The starting design was a 66-residue helical minibinder, modelled against a polysaccharide deacetylase from Lactobacillales.

Target sequence: MRYFLPTAWHVTSQISPGKHVALTFDDGPNPNTTPQVLQILAQAQIHATFFMVGRNVTTYPQLARRVAQAGHEIGNHTYDHPQLSNLTATQVDQELTMTDVAIYQATGTWPRLMRPPYGSIDQTSVAIAGRPIIQWTVDSEDWKSQNAAMILRMIQQTTTPGAIILLHDIQPVTVAALPNIISYLQAQGYQFVTIDDLIAQPLFSQWQYFGLGDQRSY

Starting binder: MSDASDAEIEALFERYRDKMLERWAAASEESGRKARELLAVYPLLNRRQRAAFVELIMRVDRELGR

Structure prediction before any mutation:
Amino acid sequence: MRYFLPTAWHVTSQISPGKHVALTFDDGPNPNTTPQVLQILAQAQIHATFFMVGRNVTTYPQLARRVAQAGHEIGNHTYDHPQLSNLTATQVDQELTMTDVAIYQATGTWPRLMRPPYGSIDQTSVAIAGRPIIQWTVDSEDWKSQNAAMILRMIQQTTTPGAIILLHDIQPVTVAALPNIISYLQAQGYQFVTIDDLIAQPLFSQWQYFGLGDQRSY
Amino acid sequence: MSDASDAEIEALFERYRDKMLERWAAASEESGRKARELLAVYPLLNRRQRAAFVELIMRVDRELGR
Repeated sequence: MRYFLPTAWHVTSQISPGKHVALTFDDGPNPNTTPQVLQILAQAQIHATFFMVGRNVTTYPQLARRVAQAGHEIGNHTYDHPQLSNLTATQVDQELTMTDVAIYQATGTWPRLMRPPYGSIDQTSVAIAGRPIIQWTVDSEDWKSQNAAMILRMIQQTTTPGAIILLHDIQPVTVAALPNIISYLQAQGYQFVTIDDLIAQPLFSQWQYFGLGDQRSY
Repeated sequence: MSDASDAEIEALFERYRDKMLERWAAASEESGRKARELLAVYPLLNRRQRAAFVELIMRVDRELGR
């Protein structure tokens, strides 16, 4: 039974109708690869969403600031990248709060979104997070394949309109694949947007978003 | 919370700040120190950010009180 499919357009005033996709990058910032991702995105004139690890933000705050200043969205990816379901409630609180503050100190912006490491989250962690949980539609498997052609092939085989694409900006192979990923999707008529622009507002706290039209309350 | 006055936001902060400090300190001395460092950021936040932070620590306190 189709209970929660949104009507065709939840996009508000700033996004034209059409095929949209969100590129998302986990685990950064990384001083070697993140600048290269930023350059590629700037050359393509597109914006993406970065889910940053708090320890890396603390280590490279000026790089996190560059990501924000380039117009990209930044989300919370925990402080040390643990599997949240293995933690006590207090430890989950610590992981998220330390990262929120690190991102704020680096960028001046309080992150509104989070993505759990490994996509793994339980009811308690959702409640503590208290914000929209961003999952993905397309797993590029960049971290696993370590092969730019295989990464592109996965994107070609699995991307549909409204997809949230998972990549990792800490991976050199991802940097290598990214220009061809962008070229392919543009040739297919996709426009690149941030998570907020992909999914009609409001994004509800404690909901998980796997792509446009695929949101699940816990 | 977006409807709360500045005074209401500050009063809630002070109450739940103390609960957060107690909870993190009970977990370890290092966690207690980290909590104090993190809370030093609060005066630098704008009103919307303060409200969001207060909502977070209130929600966490409720969940941990279950």

The binder lay along the target helix running from Ala89 to Gln105. Its first helix brought Arg23 and Trp24 to the target's Asp93, and its second covered the target's Met98 and Val101. The third reached the target's Trp110 and the patch around Ala127 and Ile128. Every structure and binding outcome here was computed, and nothing was measured.

## Candidate 1: positions 23 and 45

Changing binder Arg23 to Lys and Leu45 to Arg was predicted to diminish binding. Arg23 had formed a salt bridge with the target's Asp93, while Leu45, in a loop, rested against the target's Tyr104 and Trp110. The candidate could not be placed reliably, so its new contacts were unknown. A charge may have suited that aromatic patch poorly, but either replacement could have been responsible.

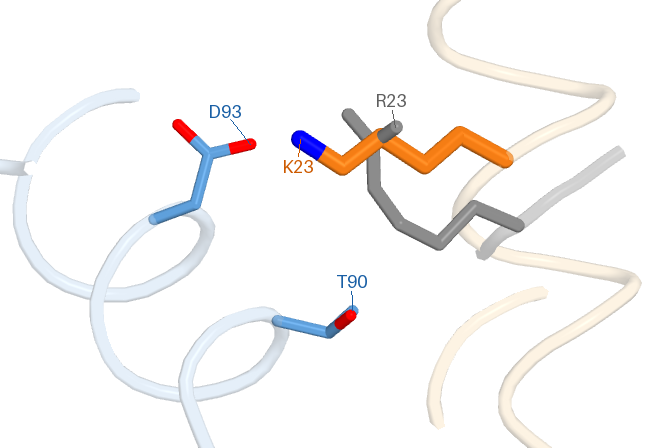
Binder Arg23 to Lys near target Thr90 and Asp93, with the old side chain in gray, the new one in orange and target residues in blue. These views use one predicted model apiece and draw its polar contacts as dashes; the text follows the consensus of the predictions, so the two can differ.

## Candidate 2: position 63

Predicted affinity held about level when Glu63, in the binder's third helix, was changed to Phe. The glutamate had touched the target's Ala127 and Ile128. The ring met Thr124 and Ala127 instead, and binder Leu64 lost the target's Ala89. This looked like an even trade, and the starting design was kept.

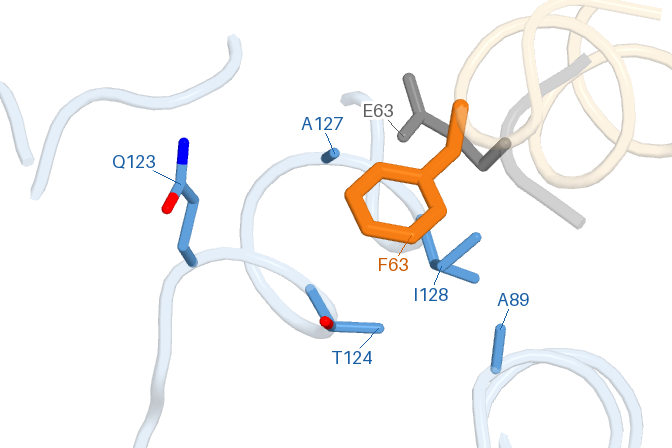
Binder Glu63 to Phe, with target Thr124, Ala127 and Ile128.

## Candidate 3: positions 38 and 59

Binder Leu38 to Met with Arg59 to Asp was computed to be unfavorable. Leu38, in the second helix, had sat against the target's Met98 and Val101. Arg59, in the third, had hydrogen-bonded to the backbone of the target's Ala127. Aspartate cannot donate such a bond, but without a dependable model of the complex, the cause remained open.

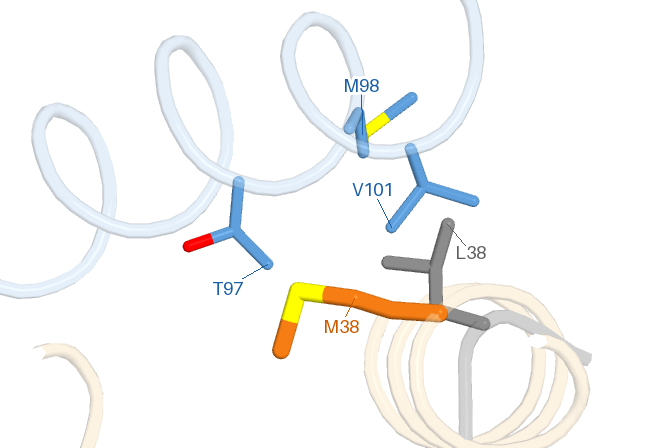
Binder Leu38 to Met, laid onto the earlier design's pose beside target Thr97, Met98 and Val101.

## Candidate 4: positions 38 and 44

Binder Leu38 to Met was next paired with Leu44 to Ile, and predicted affinity fell. Leu44, at the end of the second helix, had only grazed the target's Tyr104. Again no trustworthy placement emerged. Both replacements stayed hydrophobic, suggesting that shape mattered at one or both sites.

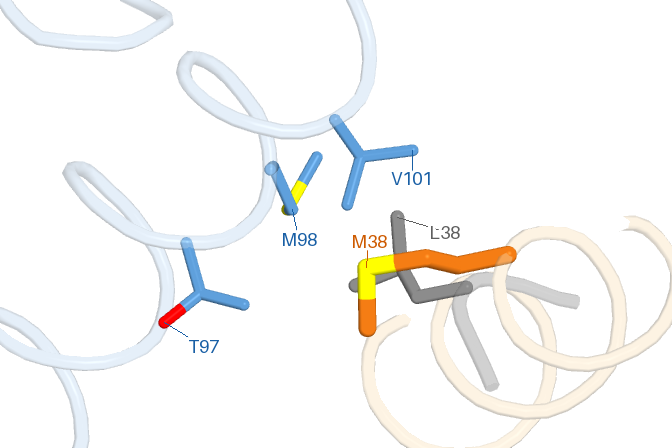
Binder Leu38 to Met, with target Thr97, Met98 and Val101.

## Candidate 5: positions 49 and 63

In the binder's third helix, Gln49 to Ile and Glu63 to Gln were together predicted to diminish binding. Gln49 had touched the target's Tyr104 and hydrogen-bonded to the backbone of its Gly108, a bond that an isoleucine side chain cannot make. The other replacement removed a charge near the target's Ala127. The candidate's position was too uncertain to show what either did.

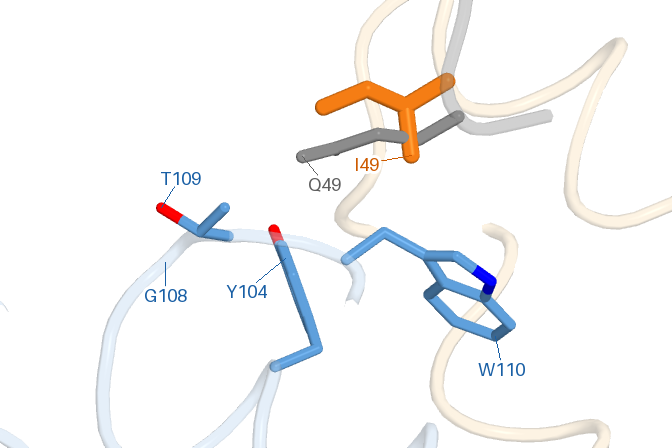
Binder Gln49 to Ile, laid onto the earlier design's pose near target Tyr104, Gly108 and Trp110.

## Candidate 6: position 56

Leu56 to Arg, midway along the binder's third helix, was predicted to boost binding greatly. The leucine had scarcely reached the target's Thr97, Asp100 and Arg131. Arginine formed a salt bridge with the target's Asp93, hydrogen-bonded to Thr97, and lay against Ile128 and Ala129. A long, positive side chain probably suited this polar, acidic site well enough to outweigh the like charge of nearby Arg131.

The binder also shifted, settling its Leu44 against the target's Tyr104 and losing the hydrogen bond from its Ser31 to the target's Gln94. This became the best design so far.

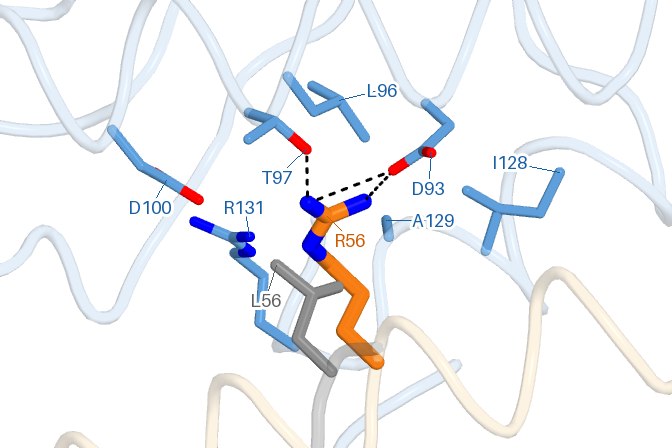
Binder Leu56 to Arg among target Asp93, Thr97, Asp100, Ile128, Ala129 and Arg131.

## Candidate 7: positions 23 and 63

With Arg56 carried forward, binder Arg23 to Thr and Glu63 to Tyr were computed to be unfavorable. Thr23 touched the target's Thr90 but gave up the salt bridge to Asp93. Tyr63 added contact with the target's Ala89 and a hydrogen bond to Thr124, while binder Arg56 drew away from the target's Ile128 and Ala129. The losses apparently outweighed the gains.

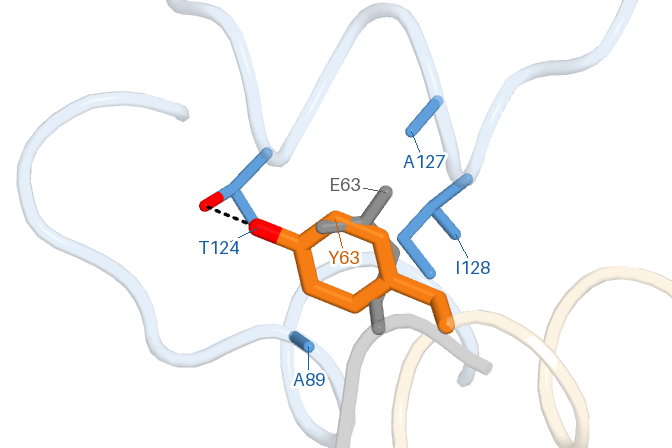
Binder Glu63 to Tyr, with target Ala89, Thr124, Ala127 and Ile128.

## Candidate 8: positions 49 and 56

After binder Gln49 to Val and Arg56 to Thr, predicted affinity fell sharply. Val49 kept contact with the target's Trp110 and added Tyr104. The short Thr56, however, only brushed the target's Thr97, and the arginine's salt bridge and hydrogen bond were gone. That fitted a need for reach and charge at position 56, although the valine may have contributed.

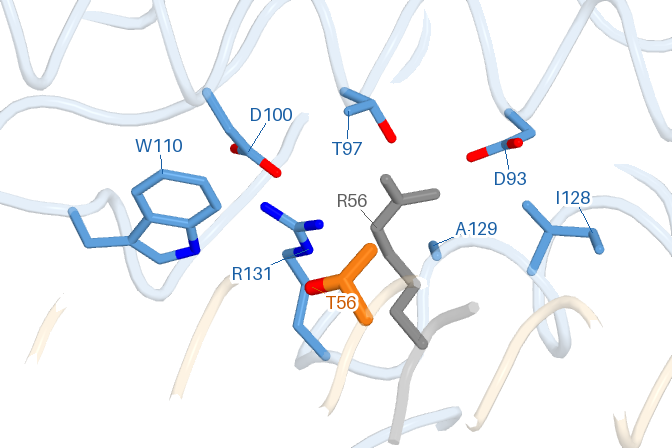
Binder Arg56 to Thr, with target Asp93, Thr97 and Asp100.

## Candidate 9: position 64

Leu64 to Phe, near the binder's C-terminus, was computed to be strongly unfavorable. Leucine had rested on the target's Ala89, which the ring hardly reached. The bulkier side chain may have fitted this pose poorly, but so small a contact change did not explain the size of the drop.

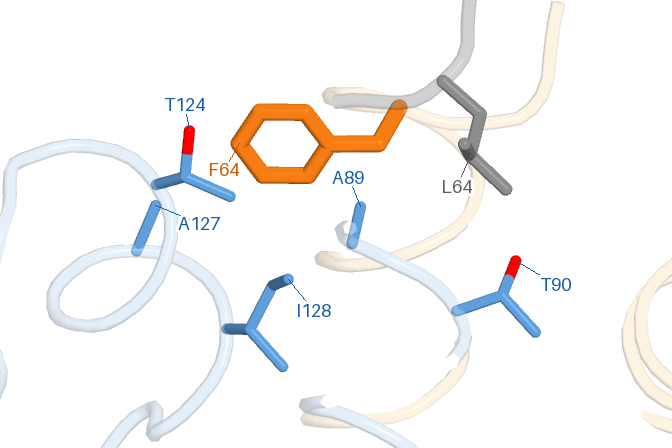
Binder Leu64 to Phe near target Ala89, Thr90 and Ile128.

## Candidate 10: position 59

Changing binder Arg59 to Met lowered predicted affinity. The side chain's contact moved from the target's Ala127 to Gly130. Binder Arg56 exchanged its packing against the target's Ile128 and Ala129 for hydrogen bonds to their backbone, and binder Leu44 left the target's Tyr104. These mixed changes offered no clear cause.

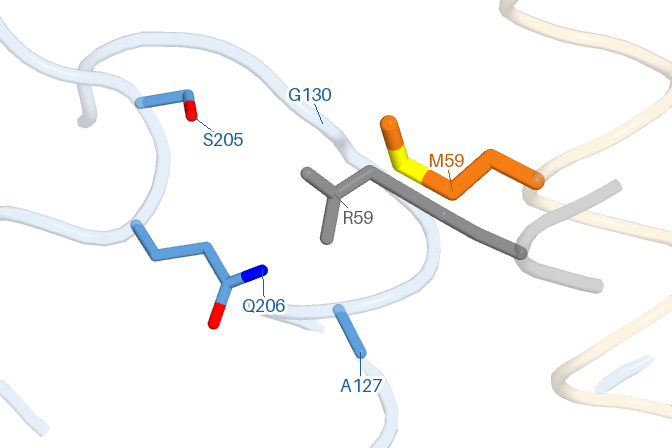
Binder Arg59 to Met, with target Ala127, Gly130 and Gln206.

## Candidate 11: position 25

Ala25 to Ser, in the binder's first helix, was predicted to diminish binding greatly. Neither residue made steady contact with the target, and the only loss was between binder Arg56 and the target's Ala129, so the contacts explained little. Serine favors helices less than alanine does and might have unsettled the segment holding binder Trp24.

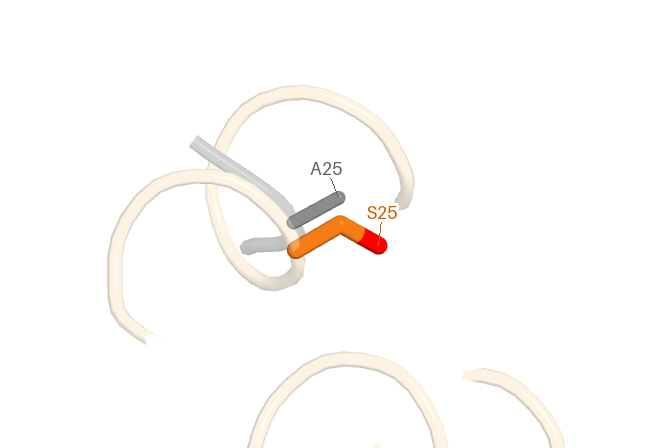
Binder Ala25 to Ser, with no target residue close enough to draw.

## Candidate 12: positions 20 and 41

Binder Met20 to Tyr and Val41 to Phe were together computed to be highly unfavorable. In the first helix, Tyr20 turned a glancing contact with the target's Asp93 into a hydrogen bond. In the second, Phe41 kept the target's Val101 but exchanged Tyr104 for Gln105, and binder Leu44 lost Tyr104 too. The larger rings may have disturbed the fit by more than a new hydrogen bond could repay.

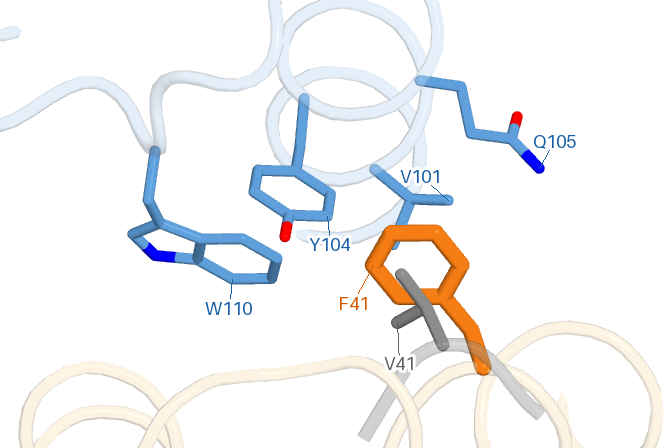
Binder Val41 to Phe beside target Val101, Tyr104, Gln105 and Trp110.

## Candidate 13: positions 44 and 53

With binder Leu44 to Ile and Phe53 to Leu, predicted affinity fell steeply. Leu44 had held the target's Tyr104 through packing and a backbone hydrogen bond, whereas Ile44 merely skimmed it. Leu53, in the third helix, still met the target's Trp110, but binder Arg56 lost its salt bridge to the target's Asp93. Either replacement could have loosened the fit around the aromatic patch.

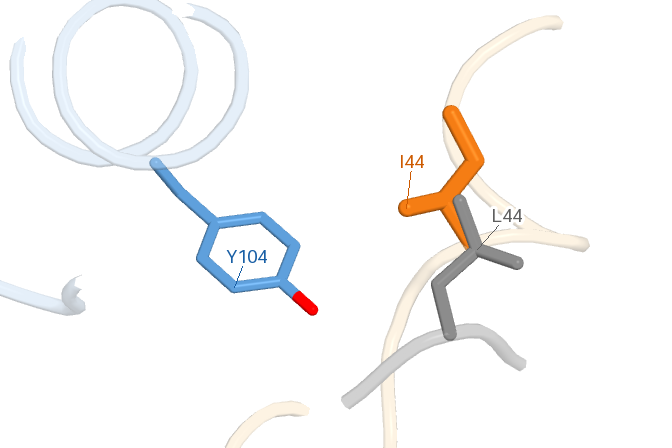
Binder Leu44 to Ile beside target Tyr104.

## Candidate 14: positions 6 and 49

Binder Asp6 to Glu and Gln49 to Gly were predicted to boost binding. Position 6, in the first helix, had no lasting target contact before or after. Gln49 had leaned on the target's Trp110, whereas Gly49 made a backbone hydrogen bond to the target's Tyr104.

The pose shifted, so that binder Asn46 also hydrogen-bonded to Tyr104 as Leu44 let go, and binder Ser31 regained the target's Gln94. Removing a side chain plausibly made room for this arrangement, though neither replacement was tested alone. Both were carried into the new best design so far.

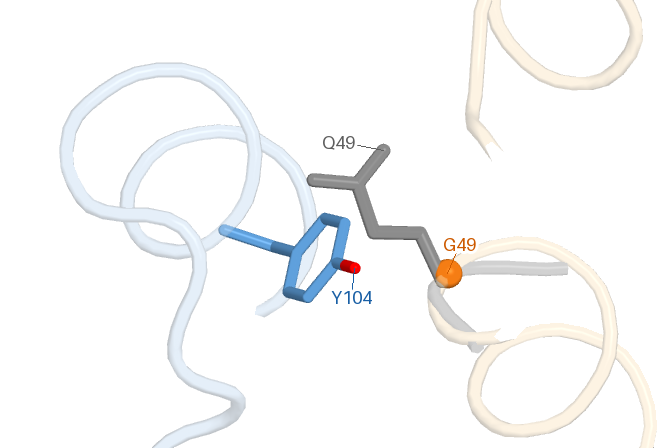
Binder Gln49 to Gly beside target Tyr104, with the old binder laid onto the new pose.

## Candidate 15: position 64

Binder Leu64 to Phe, tried on this new background, left predicted affinity essentially unchanged and was not kept. Leucine now touched the target's Ile128, and phenylalanine added Ala89 and Thr90. The shifted pose may have accommodated a ring that had been costly in candidate 9.

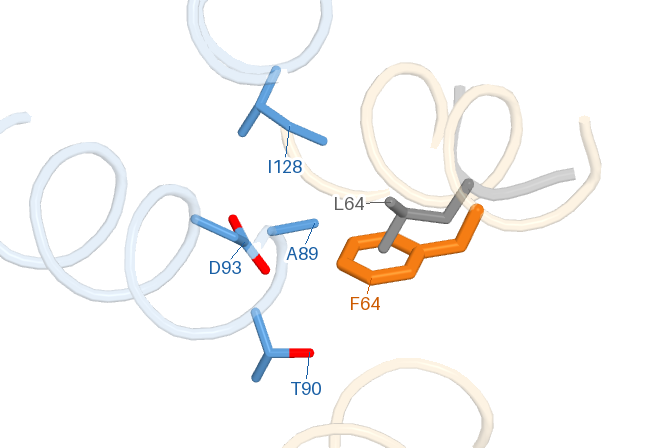
Binder Leu64 to Phe, with target Ala89, Thr90, Asp93 and Ile128.

## What this target wants

The best design overall was candidate 14, carrying Asp6 to Glu, Gln49 to Gly and Leu56 to Arg. Its predicted affinity was far above that of the start, and its interface was modelled with confidence.

Final binder: MSDASEAEIEALFERYRDKMLERWAAASEESGRKARELLAVYPLLNRRGRAAFVERIMRVDRELGR

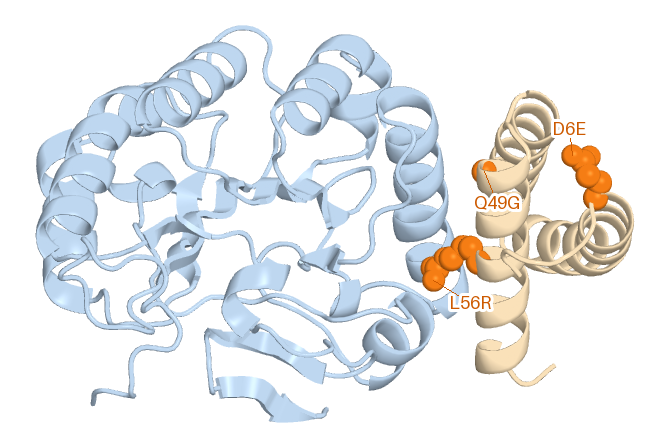
The whole final complex, with the target in pale blue, the binder in pale orange and side chains that differ from the start as orange spheres.

Above all, the predictions favored arginine at binder position 56, which finally bridged the target's Asp93 and Asp100 and hydrogen-bonded to Thr97. Around it, the binder kept Trp24 against the target's Asp93 and Met98, aliphatic Leu38 and Val41 over Val101, Leu45 against Tyr104, and aromatic Phe53 against Trp110. Near the target's Tyr104, they favored a tiny Gly49, tested only alongside Glu6, with a polar Asn46 close by.

The predictions argued against serine at binder position 25 and methionine at 59, and against paired replacements that shortened Arg56 or reshaped the hydrophobic residues at 38, 41, 44, 45 and 53. Larger rings at 63 and 64 brought no computed benefit, even when they added contacts. The favored binder kept its hydrophobic face intact and reached the target's acidic residues with a long, positive side chain.